An arginine on one strand of the target lends a positive charge to a site otherwise built largely from nonpolar side chains and exposed backbone. The target is a Variovorax protein annotated as required for attachment to host cells, possibly just one domain of it, and the binder is a 63-residue minibinder. Every structure and binding effect described here is computed, and none is measured.

Target sequence: MKSQWIVVANASLARIFRQARHGGLEPVEALTHAQSRMHPSELAENDQGGGERDHHDDRFEARNDIRRKEHVRFARALADRLDKGLAAHEFDSLTILAAKPFLGELRQQLSEAVSARIGVALNNDFTALTAADLAQRLQALHATGGVEMHGAS

Starting binder: SEDEELLAELREEFEEIVATSPGLEAYDKMWAKLVEFAEKSPGIQSASIVMKGNEVDFELRVV

Predicted complex (target, then binder):
């Protein structure tokens, strides 16, 4: 019996579902990483001393570096979870729906073993969909494209 | 602290959702609350919901 996991993610949010071959989605885990979601205005509000164009230069660049580091940390946490799931034999194949650039970062963090299980990887942020809407989107992808799980070729 | 207070409120909300909603609907509602919690709690780096088996049981983890 083959078990597929569906990962839906962006740089701060992830949902993992199990999809049976002929069944619907079953939730496995949902994750957030609050530091990845730090809003630039929150950092600017805490710096009330500036009265000039302080929203434009070095402060913006420093905040982006912090965010990027947190995005990398989240990708690592998600990759570790997928490693554990594979080691526990919880899935045979993996579909990843994640927005760029996070999709690229996640793929860099994945082990060779997990990467070998990826059938489909798409640049989509579906983290706001309900599970029912996600299931419909997945069925539509199968129906309209006749898409095989062969992203290589 | 404010983060501890928000976490306690989140747990109460999760317990209510699980008690009143069926499986996947509860999961979607808990997801929405988890996202809201992450926006309000910048001092807490990560949080997750783990589903146990095929039930709506959960385990909240805060790092």

That arginine is the target's R15. The binder lays its second helix across R15 and its neighbours, while its first strand pairs, backbone to backbone, with the target's V28 to A34. Each variant adds one mutation to the baseline, the best design so far.

With D28L, predicted affinity falls sharply. The binder's D28, on the second helix, forms a salt bridge with the target's R15, touches T130 and hydrogen-bonds to the backbone of A131. Leucine can make neither polar interaction, which probably explains why the variant has no reliable pose.

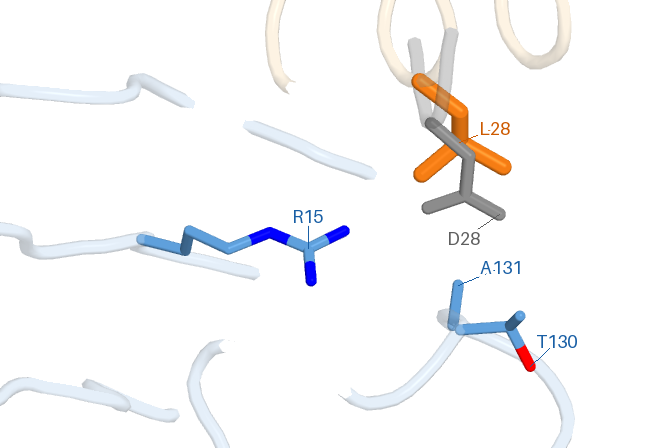
D28L beside target R15, T130 and A131, with the old side chain gray, the new one orange and target residues blue. Dashes in these pictures mark polar contacts in a single prediction; the text goes by what most predictions agree on, which may be fewer bonds.

L34T ranks lower. Further along the helix, the binder's L34 rests on the target's T32. Threonine keeps that contact, but binder W31, A38 and S48 lose packing nearby. A shorter, β-branched residue may support this part of the helix less well.

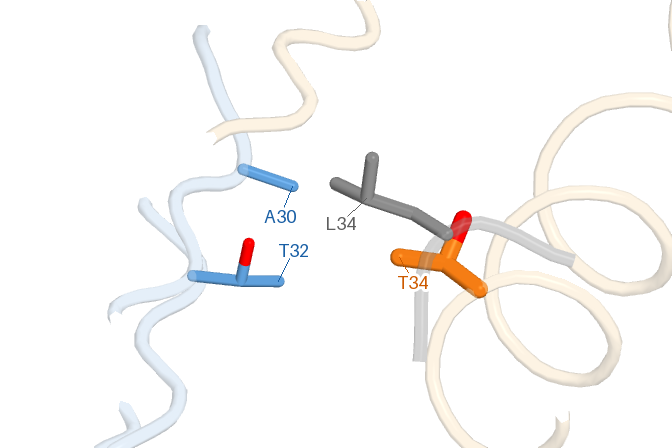
L34T with target A30 and T32.

L34F is a poorer predicted binder. The ring reaches target A30 and L31 as well as T32, yet binder Y27 and A47 each lose a hydrogen bond to the target. The extra bulk seems to gain its contacts at its neighbours' expense.

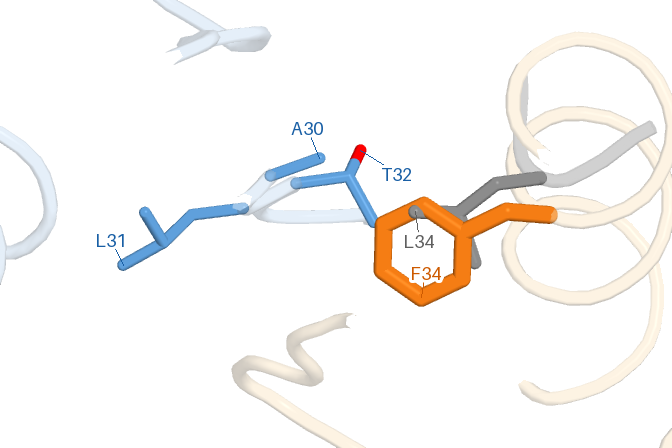
L34F with target A30, L31 and T32.

For L34K, predicted affinity falls steeply. Where leucine lay against target T32, lysine brings a charge that would be costly to bury, and no convincing pose emerges. Together, these substitutions suggest a position suited to a medium-sized nonpolar side chain.

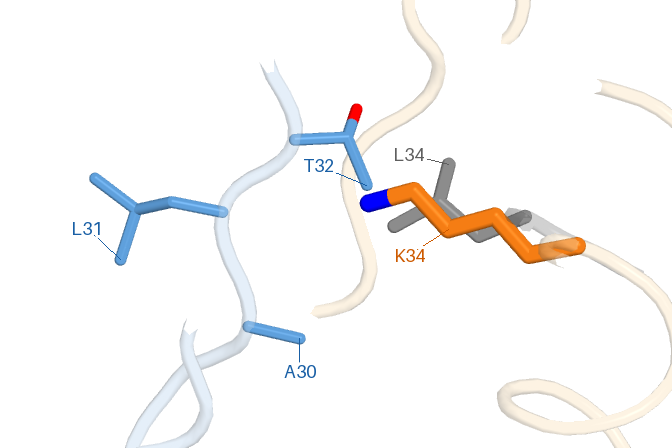
L34K with target A30, L31 and T32.

R61W ranks below the baseline. R61, on the binder's second strand, only grazes target E29, and tryptophan finds no stable contact. Binder Y27 also loses its hydrogen bond to the E29 backbone. Removing a positive charge near a glutamate may matter, but such slight contacts do not explain the result well.

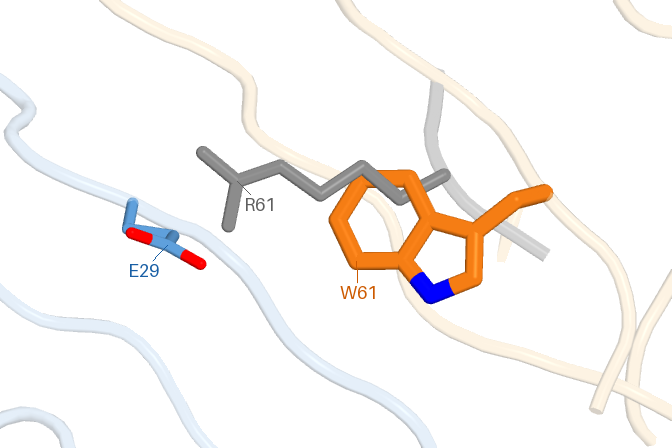
R61W with target E29.

V35I leaves predicted affinity about unchanged. Valine and isoleucine at this helix position both touch target L13, while binder W31 gains a contact with target T32 and binder A38 loses one. The added carbon appears tolerated, and the baseline keeps valine.

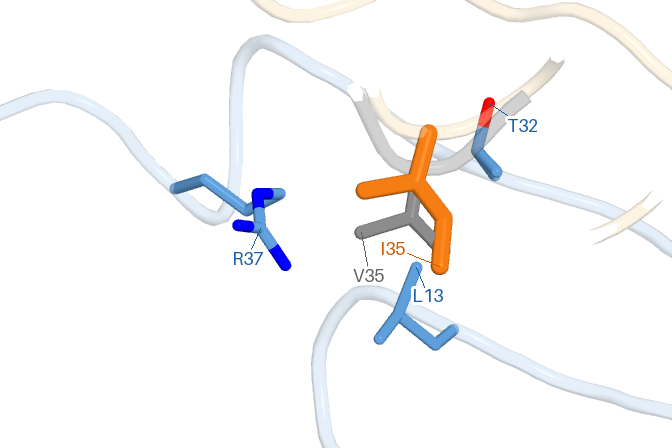
V35I with target L13, T32 and R37.

Y27L makes a poorer predicted binder. The binder's Y27 sits on the helix among target R15, F17, P27 and A30, and hydrogen-bonds to the backbone of E29. With leucine, the binder's placement becomes uncertain. A smaller, branched side chain probably cannot cover the surface that the flat ring does.

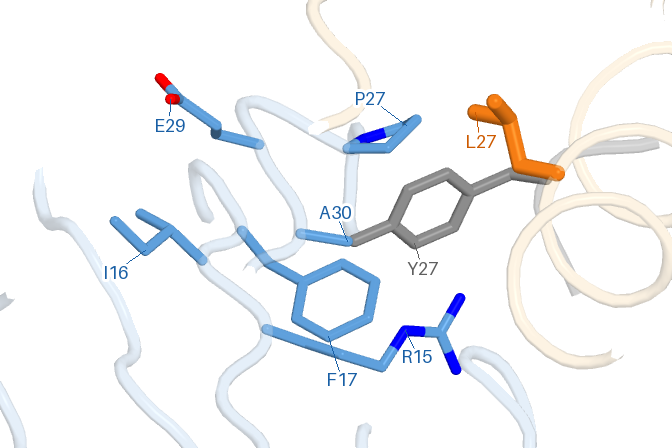
Y27L with target R15, I16, F17, P27, E29 and A30.

Predicted affinity falls with L24A. Near the start of the helix, the binder's L24 lies against target P27 and A131. Alanine likely leaves much of that nonpolar patch uncovered, and the variant yields no dependable pose.

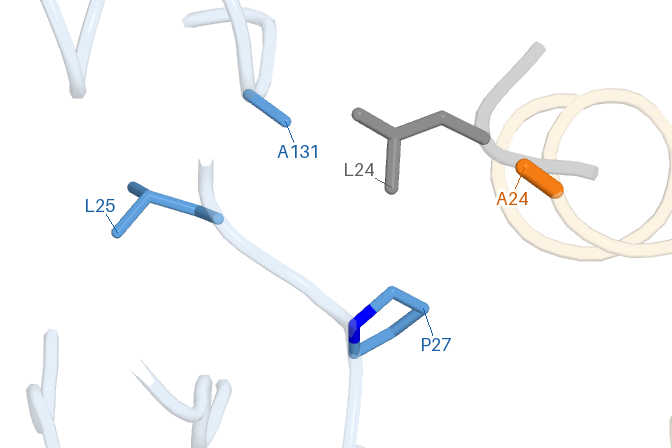
L24A with target L25, P27 and A131.

A38Y ranks lower. The binder's A38, toward the far end of the helix, touches target T32. The tyrosine variant has no well-defined pose, so crowding by a large, rigid ring is only a plausible guess.

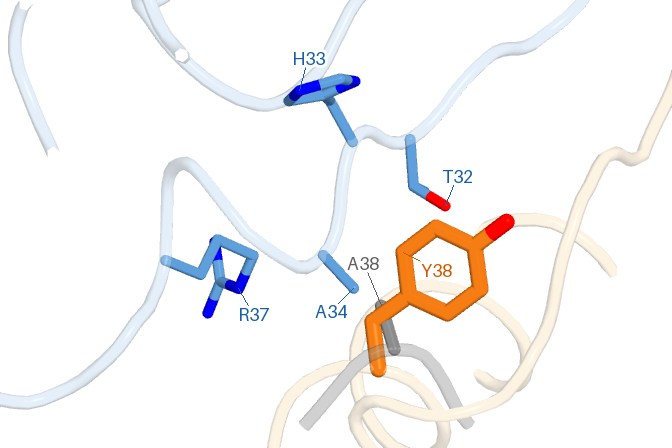
A38Y laid onto the earlier design's pose, with target T32, H33, A34 and R37.

With Y27F, predicted affinity rises sharply. Phenylalanine keeps the ring's contacts with target R15, F17, P27 and A30, and packs against E29 in place of the hydrogen bond. Binder L24 now also reaches target F17 and L25, although binder V35 and Q45 each lose a contact. Read alongside Y27L, this suggests that the ring is what matters, and that the hydroxyl costs more to accommodate than its hydrogen bond repays. Y27F becomes the baseline.

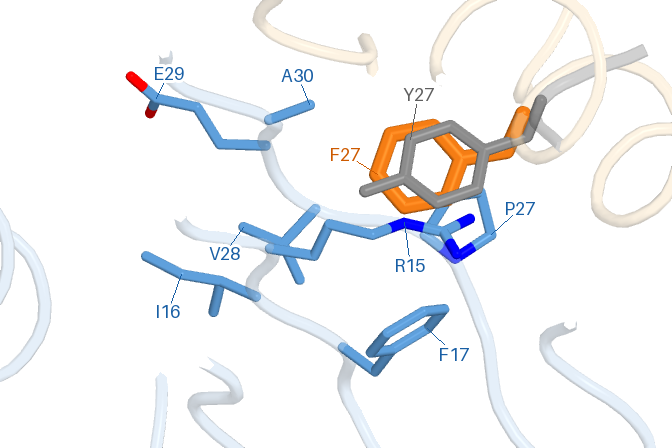
Y27F with target R15, I16, F17, P27, V28, E29 and A30.

W31Y is a better predicted binder. In mid-helix, the binder's W31 contacts target L13, A14, R15 and A30 and hydrogen-bonds to the backbone of T127. Tyrosine retains only the R15 packing and the T127 bond. Elsewhere, binder E39 forms a salt bridge with target R37, and binder Q45 and S48 gain packing. The smaller ring may let the binder settle more comfortably, so broader contact by one residue need not mean a better fit. The baseline now carries Y27F and W31Y.

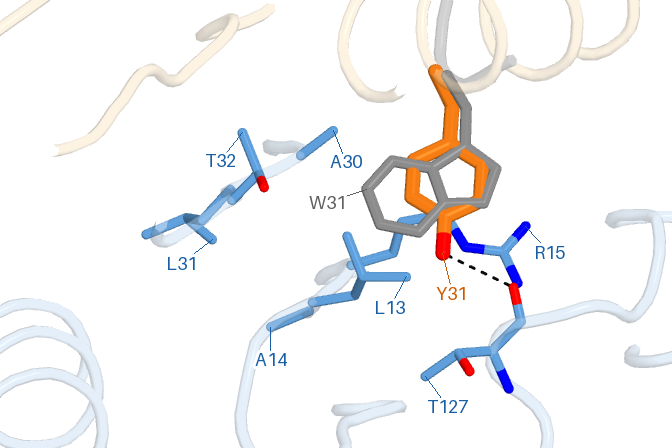
W31Y with target L13, A14, R15, A30, L31, T32 and T127.

L24A, made on this new baseline, ranks lower. Leucine here spans target F17, L25, P27 and A131, whereas alanine only brushes L25 and A131. The lost nonpolar packing is the likely cause, as it was before.

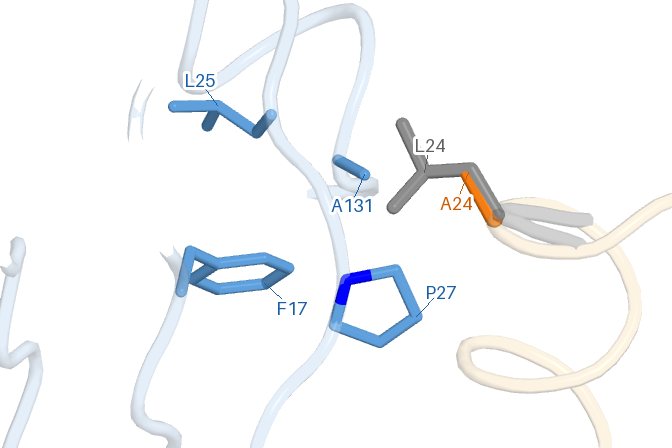
L24A with target F17, L25, P27 and A131.

S48R is a far poorer predicted binder. The binder's S48, on the pairing strand, touches target E29 and L31. Arginine keeps the L31 contact and forms a salt bridge with E29, but it also comes close to the target's positively charged R81, and binder L34 loses contact with target A30. Repulsion and added bulk probably outweigh the new bridge. A charge has to suit all its neighbours.

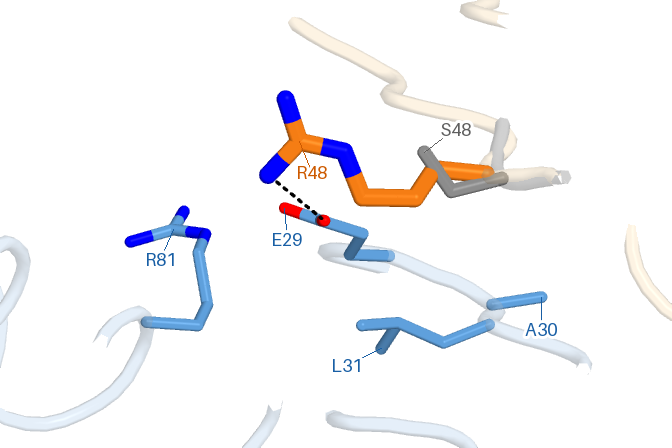
S48R with target E29, A30, L31 and R81.

Under L24M, predicted affinity falls. Methionine keeps leucine's contacts with target F17, L25, P27 and A131 and adds E26, so the contacts do not account for the result. The cost of ordering a more flexible side chain is one possibility.

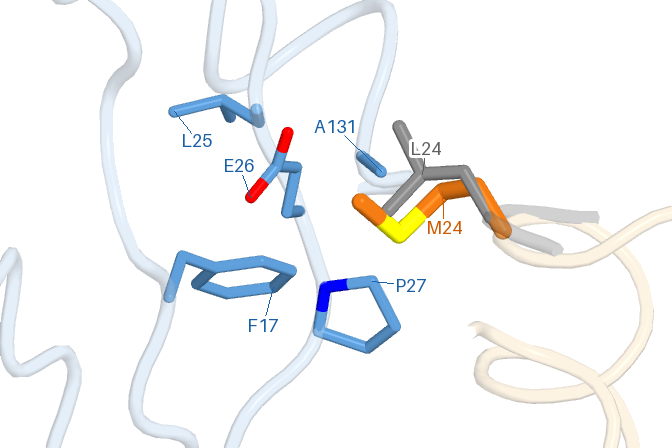
L24M with target F17, L25, E26, P27 and A131.

L24F ranks far lower. The ring holds on to target P27 but loses F17, L25 and A131. Since alanine and methionine also trail leucine, this patch appears to select for shape as well as hydrophobicity.

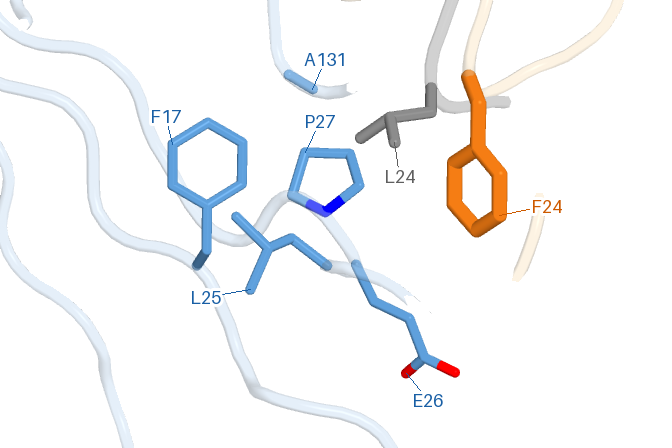
L24F with target F17, L25, E26, P27 and A131.

A47V gives a poorer predicted binder. The binder's A47 pairs with target T32 through the backbone. Valine preserves that pairing and even adds a backbone hydrogen bond to T32, as binder P42 does to target Q35. However, binder R61 moves close to target R81. The larger side chain may shift the binder enough to bring these like charges together, though the link is uncertain.

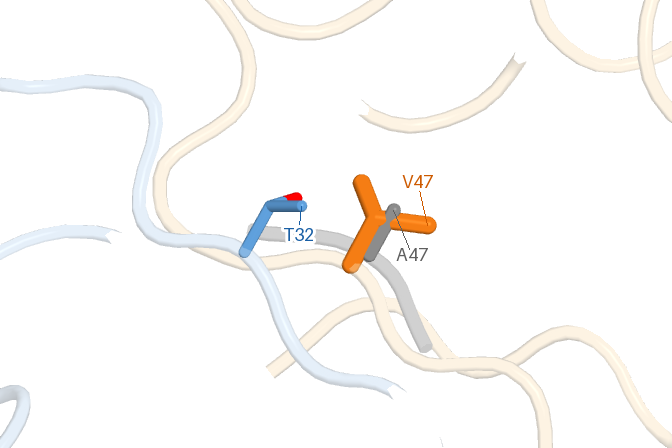
A47V with target T32.

A38Q raises predicted affinity. In this baseline, the binder's A38 scarcely reaches target T32 and A34. Glutamine hydrogen-bonds to T32 and lies against both T32 and H33. Binder Q45 and S46 also gain packing on H33, while the salt bridge from binder E39 to target R37 and the contact from Q45 to target Q35 disappear. A slender, flexible, polar side chain seems to fit this edge where the tyrosine tried earlier did not. A38Q is carried forward.

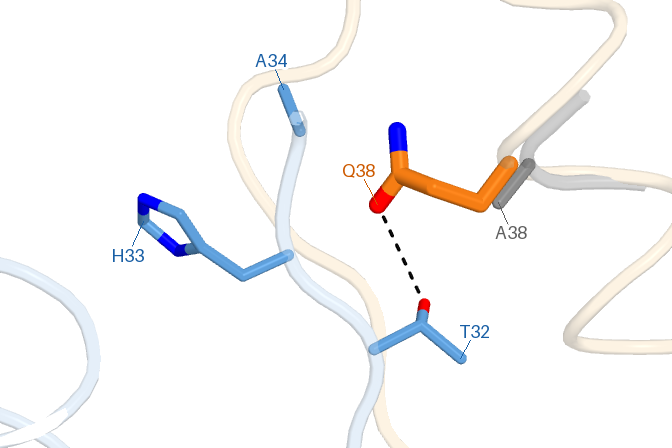
A38Q with target T32, H33 and A34.

The best design overall combines Y27F, W31Y and A38Q. It ranks far higher than the starting binder, and its interface is predicted with confidence.

Final binder: SEDEELLAELREEFEEIVATSPGLEAFDKMYAKLVEFQEKSPGIQSASIVMKGNEVDFELRVV

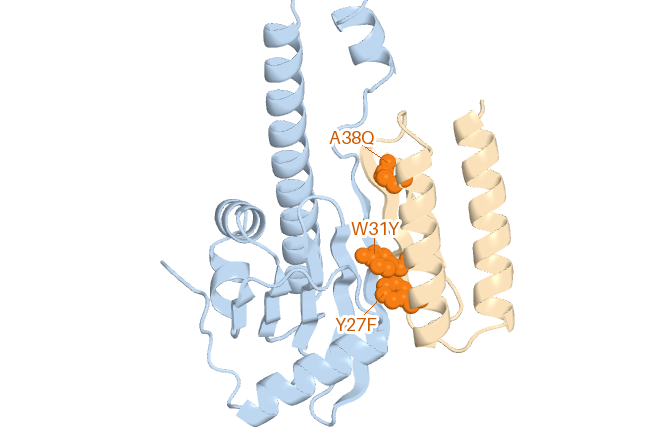
The whole final complex, with the target pale blue, the binder pale orange and side chains that differ from the start as orange spheres.

The predictions favor a binder that pairs a strand with the target's V28 to A34 and lays a helix alongside it. On that helix, they favor leucine at 24 and phenylalanine at 27 over the nonpolar patch around target F17 and P27. Target R15 is served by aspartate at 28, for the salt bridge, and by tyrosine at 31, which also bonds to the T127 backbone. Near target T32, the preference is for leucine at 34 and glutamine at 38, while position 35 accepts valine or isoleucine.

On the pairing strand, the small residues A47 and S48 do better than the larger ones tried. The predictions argue against losing the acid at 28 or the ring at 27, replacing either interface leucine with the alternatives tested, putting large rings at 38 or 61, and bringing positive charge near target R81.